# Substitutions in a minibinder against a DUF411 protein

The target was a DUF411 domain-containing protein from Methylococcus.

Target sequence: MRRTIFWGLALCVAYPLSAKEKPAPVEATVYRSPTCGCCKRWVEHIQASGFAVKDIVKDDMAAVKRELGVPENLASCHTAVIGGYRIEGHVPAADIRKLLDAKAPLLGLSVPGMPAGTPGMETGGRKDAYSVVGFGPGDSVQSVHDYAGD

Starting binder: GWRRFKRFIRRLFRRLKKYYKKKFKKYLKKKKKKNKKNKKKKIEKAELQAMFMSDMVNLLERLDKKYRLTKRHKRYFMRLVSRMWRYLARLA

Predicted starting complex, target first:
Amino acid sequence: MRRTIFWGLALCVAYPLSAKEKPAPVEATVYRSPTCGCCKRWVEHIQASGFAVKDIVKDDMAAVKRELGVPENLASCHTAVIGGYRIEGHVPAADIRKLLDAKAPLLGLSVPGMPAGTPGMETGGRKDAYSVVGFGPGDSVQSVHDYAGD
Amino acid sequence: GWRRFKRFIRRLFRRLKKYYKKKFKKYLKKKKKKNKKNKKKKIEKAELQAMFMSDMVNLLERLDKKYRLTKRHKRYFMRLVSRMWRYLARLA
């Protein structure tokens, strides 16, 4: 009878100290068309990196991008809002984290188009070279990270 | 073998080219009616690319599951995907 009390006390001490003090994950609101399977893979990538994803299917992505101020020349397959930033296309989670940590004075980041080898576009073949592009008010644009291709 | 795979995939892509050419023209005609006052060509191109690339990635996965494709097979498939996208993108 006294052995059940001993086991219960050991378990209670171990679990509460390690688990409860993490902040809530940053929410990522992702807008995508109903037919974009590669967008789902990008969603999985940022979920694995610790973002809480709210996935919203939209029929008119052009309207979404216009309302959010995504430059037409930087448009990609899907558009997300993360920490108030616009994240356009298959942007690697690491670059999103750097943006958030720096509180960079940008409107957002874009990977224009759908380069092979970006997160969600790992096709098992050759990787394209691509840039993560920062964009801001007044049509400001800058490269923030260049990825080499194969 | 490898030559039979290439022949199979080339035949498939000839049919896909005809299908997507028609689908892109229909989409662009529909969007011109809606976006007559605003030229949003780059956003429309991005939507078409997302639809096409998503379909091609899904097709590659189905082919890989059915035929257990090698890396060489996947590389060849994706080369034809890139070539077809360059062709289709000119329609937009």
């Amino acid at each position: 009878m006294r052995r059940t009390i001993f086991w219960g006390l050991a378990l209670c001490v171990a679990y509460p100290l390690s688990a409860k003090e993490k902040p809530a994950p940053v929410e990522a609101t992702v807008y995508r068309s109903p037919t974009c399977g590669c967008c789902k893979r990008w969603v999985e990538h940022i979920q694995a990196s610790g973002f809480a994803v709210k996935d919203i299917v939209k029929d008119d992505m052009a309207a979404v991008k216009r309302e959010l101020g995504v430059p037409e020349n930087l448009a990609s397959c899907h558009t997300a809002v993360i920490g108030g930033y616009r994240i356009e296309g298959h942007v690697p989670a690491a670059d999103i984290r750097k943006l958030l940590d720096a509180k960079a004075p940008l409107l957002g980041l874009s990977v224009p188009g759908m380069p092979a080898g970006t997160p969600g576009m790992e096709t098992g073949g050759r990787k394209d070279a691509y840039s993560v592009v920062g964009f801001g008010p007044g049509d400001s644009v800058q490269s923030v990270h260049d990825y080499a291709g194969d | 073998g490898w030559r039979r795979f290439k022949r199979f995939i080339r035949r498939l892509f000839r049919r896909l080219k005809k299908y997507y050419k028609k689908k892109f023209k229909k989409y662009l005609k529909k969007k011109k009616k809606k976006n007559k006052k605003n030229k949003k060509k780059k956003i429309e191109k991005a939507e078409l690319q997302a639809m096409f690339m998503s379909d091609m990635v899904n097709l590659l996965e189905r082919l890989d599951k059915k035929y257990r494709l090698t890396k060489r097979h996947k590389r060849y498939f994706m080369r034809l995907v890139s070539r077809m996208w360059r062709y289709l993108a000119r329609l937009a």

All structures and binding effects here were predicted by computation, not observed in experiments.

## Candidate 1: S82K

Ser82, in the binder's third helix, had no lasting target contact. S82K tightened the predicted hold relative to the starting design, and this candidate became the template. Lys82 formed a salt bridge with target Asp128, probably because lysine supplied both reach and a complementary charge.

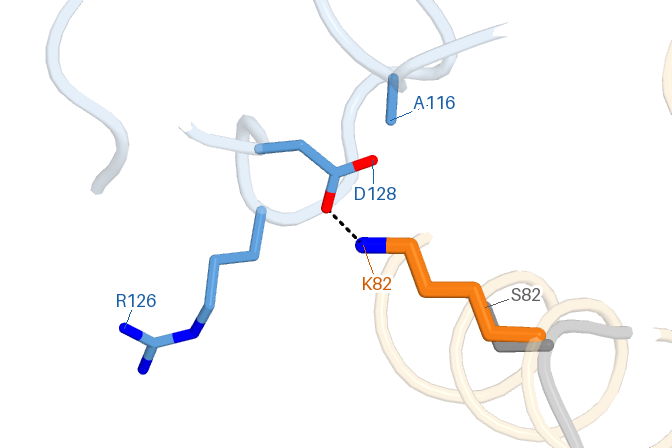
S82K near target Arg126 and Asp128, with the old side chain gray, the new one orange and target residues blue. Here and below, any dashes link polar atoms that lie close in one sampled model; some don't hold up in repeat predictions, and the text doesn't count them.

## Candidate 2: M78S

Binder Met78, also in helix 3, rested against target Thr123. According to the prediction, M78S bound far worse than the template and was dropped. The complex could not be modelled reliably; serine may have been too small to cover Thr123.

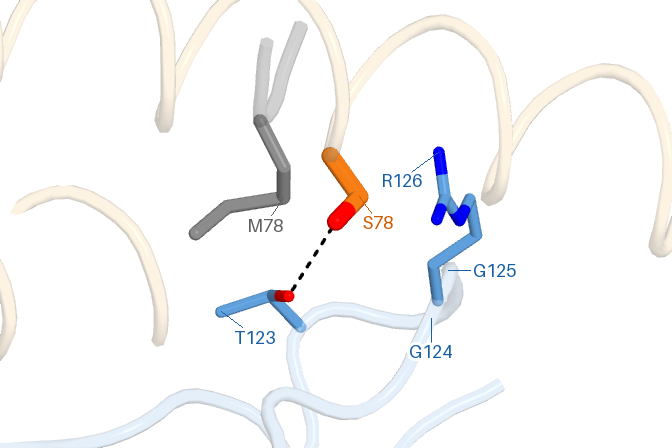
M78S beside target Thr123 to Arg126.

## Candidate 3: A50G

Ala50, in binder helix 2, lay against target Cys77. Swapping in glycine gave a stronger predicted binder, which became the template. Gly50 only grazed target Cys38, Cys77 and Met114. Removing the methyl group may have let the helix settle closer to these residues.

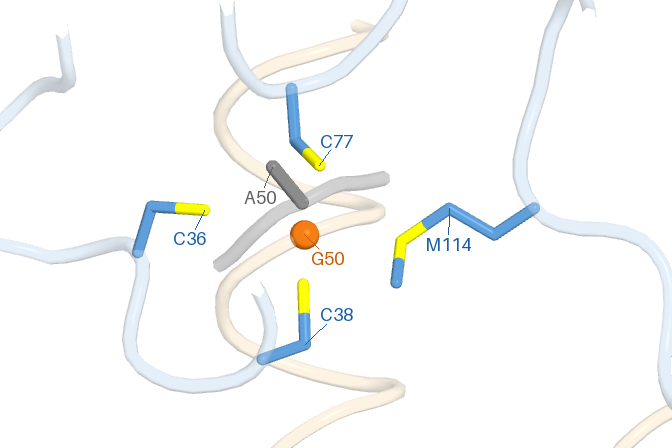
A50G among target Cys36, Cys38, Cys77 and Met114.

## Candidate 4: I43D and N58W

In binder helix 2, Ile43 touched target Ala62 and Lys65, while Asn58 hydrogen-bonded to target Arg41. The pair made predicted binding far weaker and was discarded. No dependable binding mode emerged. Replacing a hydrophobic contact with a charge, or a small polar partner with a bulky ring, could each have been responsible.

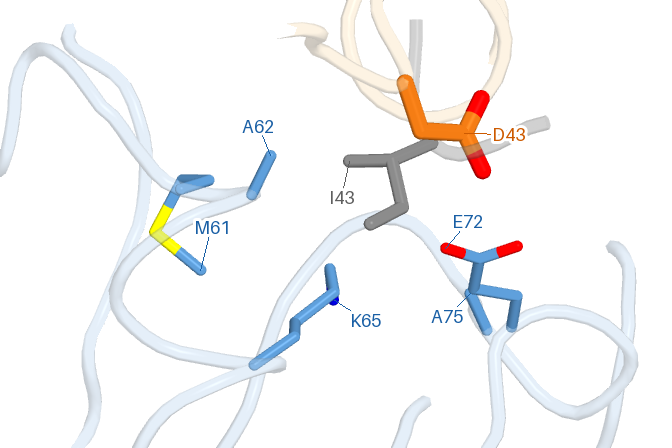
I43D near target Ala62, Lys65 and Glu72.

## Candidate 5: E47Y and V57A

Along the same helix, Glu47 leaned on target Met61 and Val57 on target Met121. These substitutions left the modelled hold much looser, so the template stayed. The binder's placement was uncertain. Tyrosine may have crowded its site, or alanine left a gap, but the effects could not be separated.

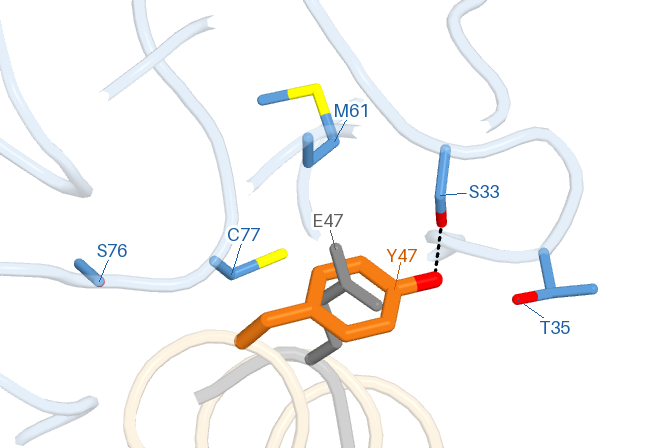
E47Y near target Ser33, Thr35 and Met61.

## Candidate 6: E47D

Here the binder's Glu47, next to target Met61, was shortened by one carbon. The variant was predicted to bind about as well as the template and was not kept. Asp47 hydrogen-bonded to target Ser33, perhaps making up for the Met61 contact.

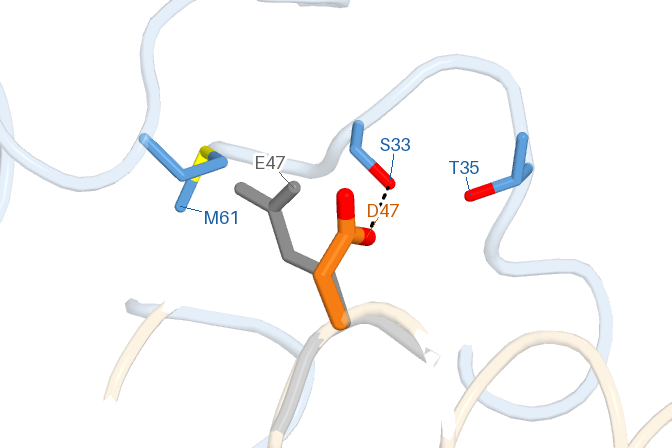
E47D with target Ser33, Thr35 and Met61.

## Candidate 7: M51I and R75K

Binder Met51 (helix 2) contacted target Thr35, and Arg75 (helix 3) lay along target Gly125. Swapping in both gave a weaker predicted binder, which was set aside. Ile51 merely brushed Thr35, as Lys75 did Gly125 and Arg126. Either shorter side chain may have given up useful contact.

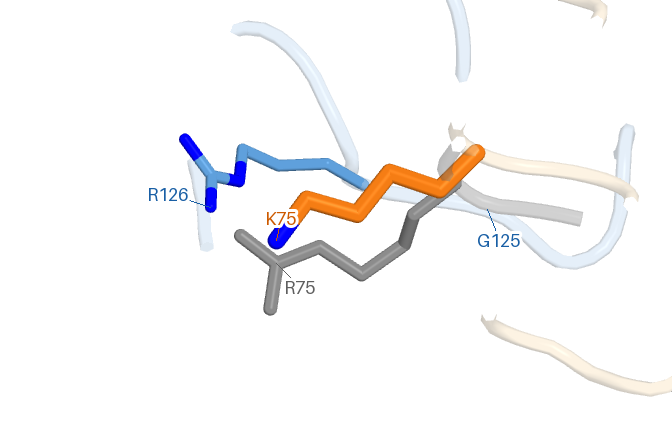
R75K beside target Gly125 and Arg126.

## Candidate 8: M53Y and K71D

Binder Met53 (helix 2) nestled against target Met114 and Met121, while Lys71 (helix 3) skimmed target Gly124. Together the substitutions weakened predicted binding and were dropped. Tyr53 and Asp71 kept the same partners, so the contacts did not explain the loss.

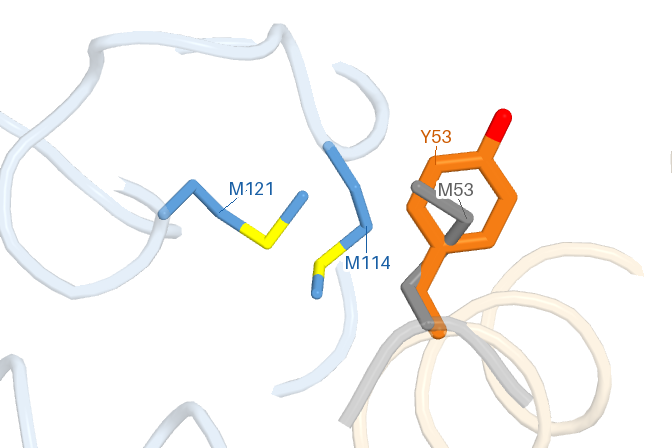
M53Y with target Met114 and Met121.

## Candidate 9: A46R and K74Y

Binder Ala46 (helix 2) sat against target Ala75 and Ser76, and Lys74 (helix 3) against target Gly124. The pair loosened the predicted hold greatly and was discarded. No reliable complex was obtained. Arginine may not have fitted the space alanine occupied, although Tyr74 could also have contributed.

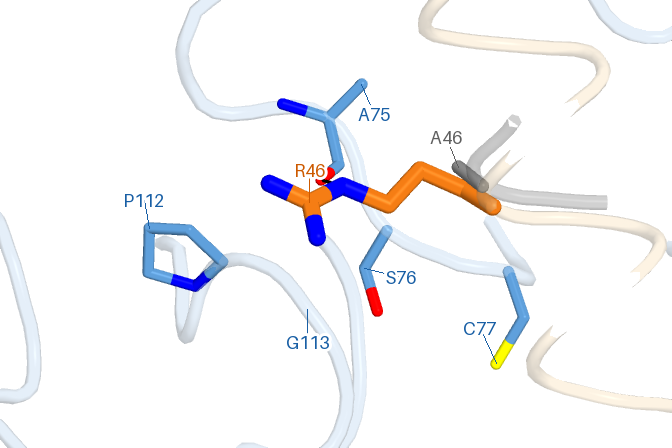
A46R near target Ala75, Ser76 and Gly113.

## Candidate 10: S54D and E61Y

In binder helix 2, Ser54 touched target Gly37 and Cys38, hydrogen-bonding to the latter's backbone, and Glu61 formed a salt bridge with target Arg41. The prediction put this variant about level with the template, which was retained. Asp54 still touched Cys38, and Tyr61 lay against Arg41. Contact with the ring may have offset the lost polar bonds.

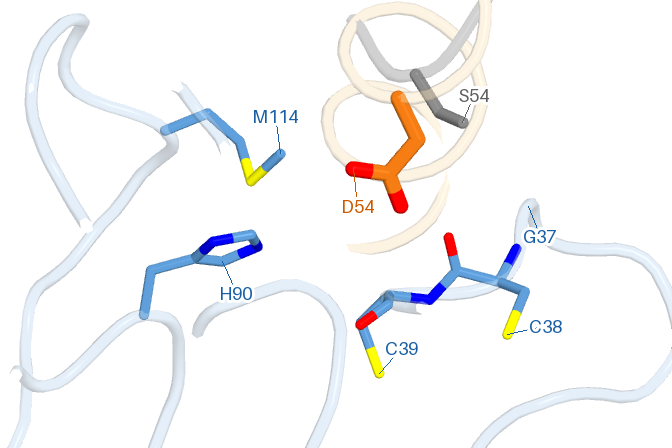
S54D near target Gly37, Cys38 and Met114.

## Candidate 11: E47G

This substitution removed the binder's Glu47 side chain, which touched target Met61. Swapping in glycine produced a much weaker predicted binder, and it was dropped. Its position on the target was unresolved. Since aspartate was tolerated, the site may have needed a polar side chain or better helix support than glycine offered.

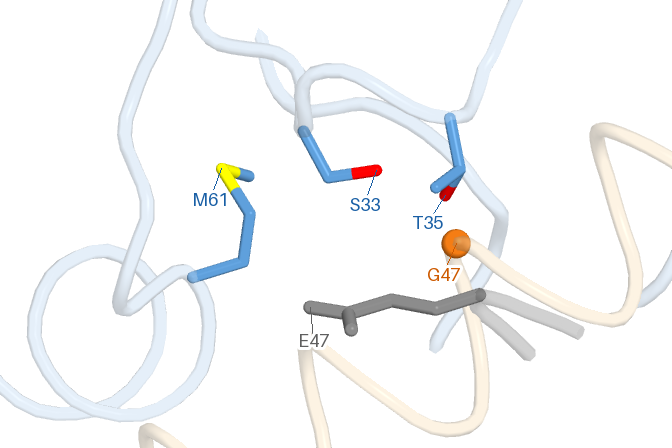
E47G near target Ser33, Thr35 and Met61, with the variant laid onto the earlier design's pose.

## Candidate 12: N38L

Asn38, in binder helix 2, made no persistent target contact. N38L made little difference to predicted binding and was not carried forward. Leu38 also stayed clear of the target, which probably explained the indifference.

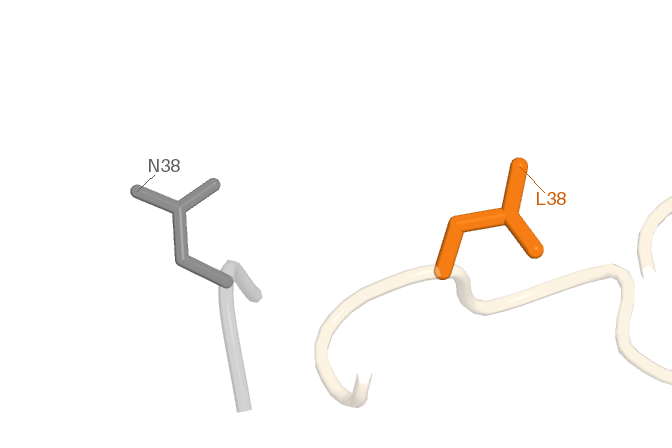
N38L, with the old binder laid onto the new pose and no target residue close enough to draw.

## Candidate 13: V57M and M78T

Binder Val57 touched target Met121, and Met78 touched target Thr123. The pair tightened the predicted hold, and this candidate became the template.

Met57 reached target Arg41 and Thr123 as well as Met121. Thr78 hydrogen-bonded to Thr123 and lay against both it and Gly125. Elsewhere, binder Lys82 gained a hydrogen bond to the backbone of target Arg126, while binder Glu47 and Met51 lost touch with target Met61 and Thr35, respectively.

Methionine's reach may have helped, as may threonine's combination of a hydroxyl with a methyl group that serine lacked. Neither substitution was tested alone.

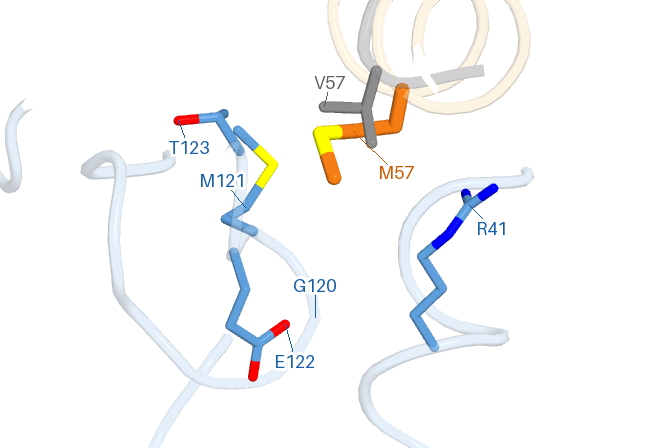
V57M among target Arg41, Met121 and Thr123.

## Candidate 14: K39Y

Lys39, in binder helix 2, made only glancing contact with target Glu72. The K39Y variant was predicted to bind much like the template and was not adopted. Tyr39 found no stable partner, suggesting a peripheral position. Binder Lys31 gained a hydrogen bond to the backbone of target Asp59, and Glu47 regained its contact with target Met61, without evident benefit.

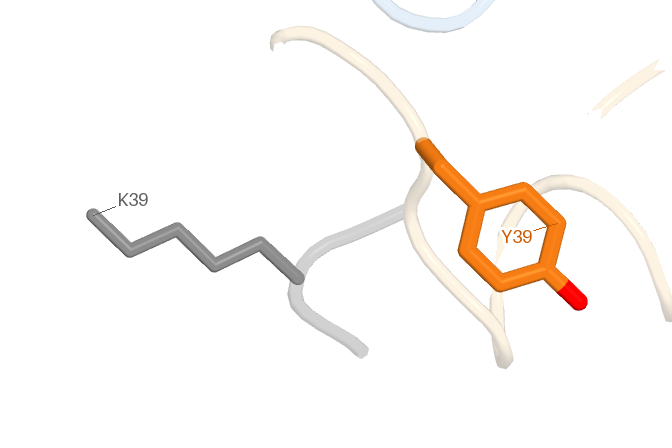
K39Y, with the old binder laid onto the new pose and no target residue near enough to show.

## Candidate 15: A46L and T78Y

Binder Ala46 adjoined target Ala75 and Ser76, while Thr78 hydrogen-bonded to target Thr123 and touched Gly125. Swapping in the larger residues gave a far weaker predicted binder, which was discarded.

Leu46 added contacts with target Gly113 and Met114. Tyr78 hydrogen-bonded to the Thr123 backbone and touched Gly124 instead of Gly125. Binder Lys40 gained a salt bridge with target Asp60. However, binder Lys42 traded its close fit against target Glu72 and Asn73 for a hydrogen bond to the Glu72 backbone, and binder Gln49 left target Gly113. Extra bulk at either site may have displaced the helices.

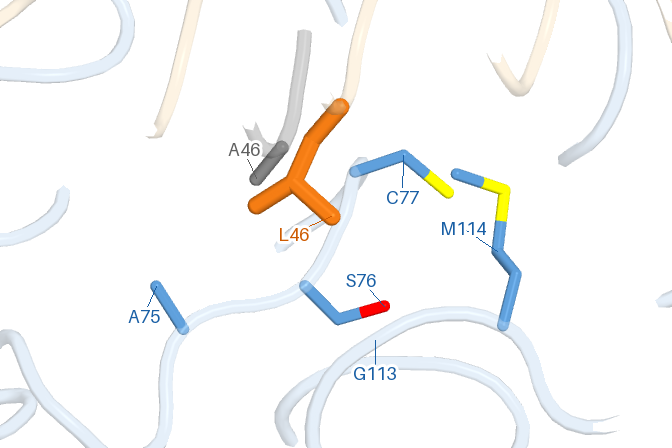
A46L among target Ala75, Ser76, Gly113 and Met114.

## Candidate 16: M57E

Binder Met57 lay among target Arg41, Met121 and Thr123. M57E made predicted binding far weaker, and the template stood.

Glu57 kept those neighbours and hydrogen-bonded to Thr123, and binder Arg75 gained contact with target Arg126. But binder Thr78 lost its close fit against Thr123 and Gly125, and Lys82 lost its bond to the Arg126 backbone. A charge beside Met121 was probably costly, and may have disturbed the loop that helix 3 gripped.

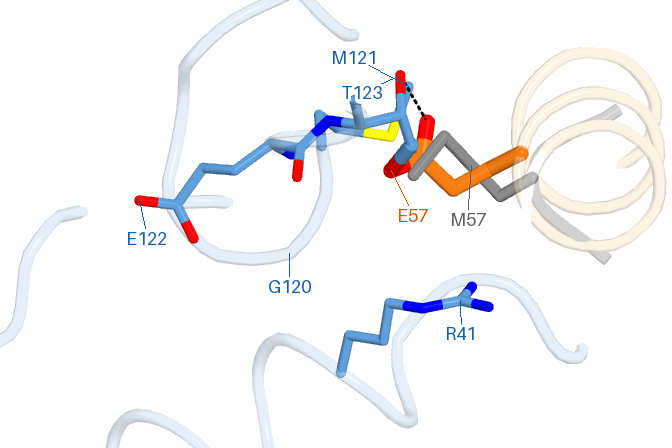
M57E among target Arg41, Met121 and Thr123.

## What the target wants from a binder

Candidate 13 was the best design overall, carrying A50G, V57M, M78T and S82K. It was predicted to bind far better than the starting design, with a confidently modelled interface.

Final binder: GWRRFKRFIRRLFRRLKKYYKKKFKKYLKKKKKKNKKNKKKKIEKAELQGMFMSDMMNLLERLDKKYRLTKRHKRYFTRLVKRMWRYLARLA

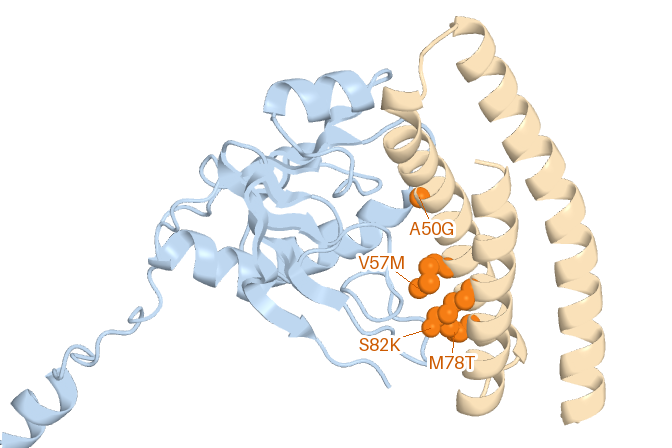
The final complex, with the target pale blue, the binder pale orange and side chains that differ from the start as orange spheres.

On binder helix 2, the predictions favored glycine at 50, near target Cys77, and a nonpolar side chain at 57, against target Met121. Ile43, Ala46, Met53 and Asn58 also carried the interface and seemed worth keeping, though they were changed only in pairs. Position 47 accepted either acidic residue. Ser54 and Glu61 made polar bonds but could be replaced together, and positions 38 and 39 mattered little.

On helix 3, the predictions favored lysine at 82, opposite target Asp128, and threonine at 78, against target Thr123, at least alongside Met57.

They disfavored glycine at 47, glutamate at 57, serine at 78 and, less certainly, bulky residues at 46. Extra contacts alone did not ensure stronger predicted binding, particularly when neighbouring ones were lost.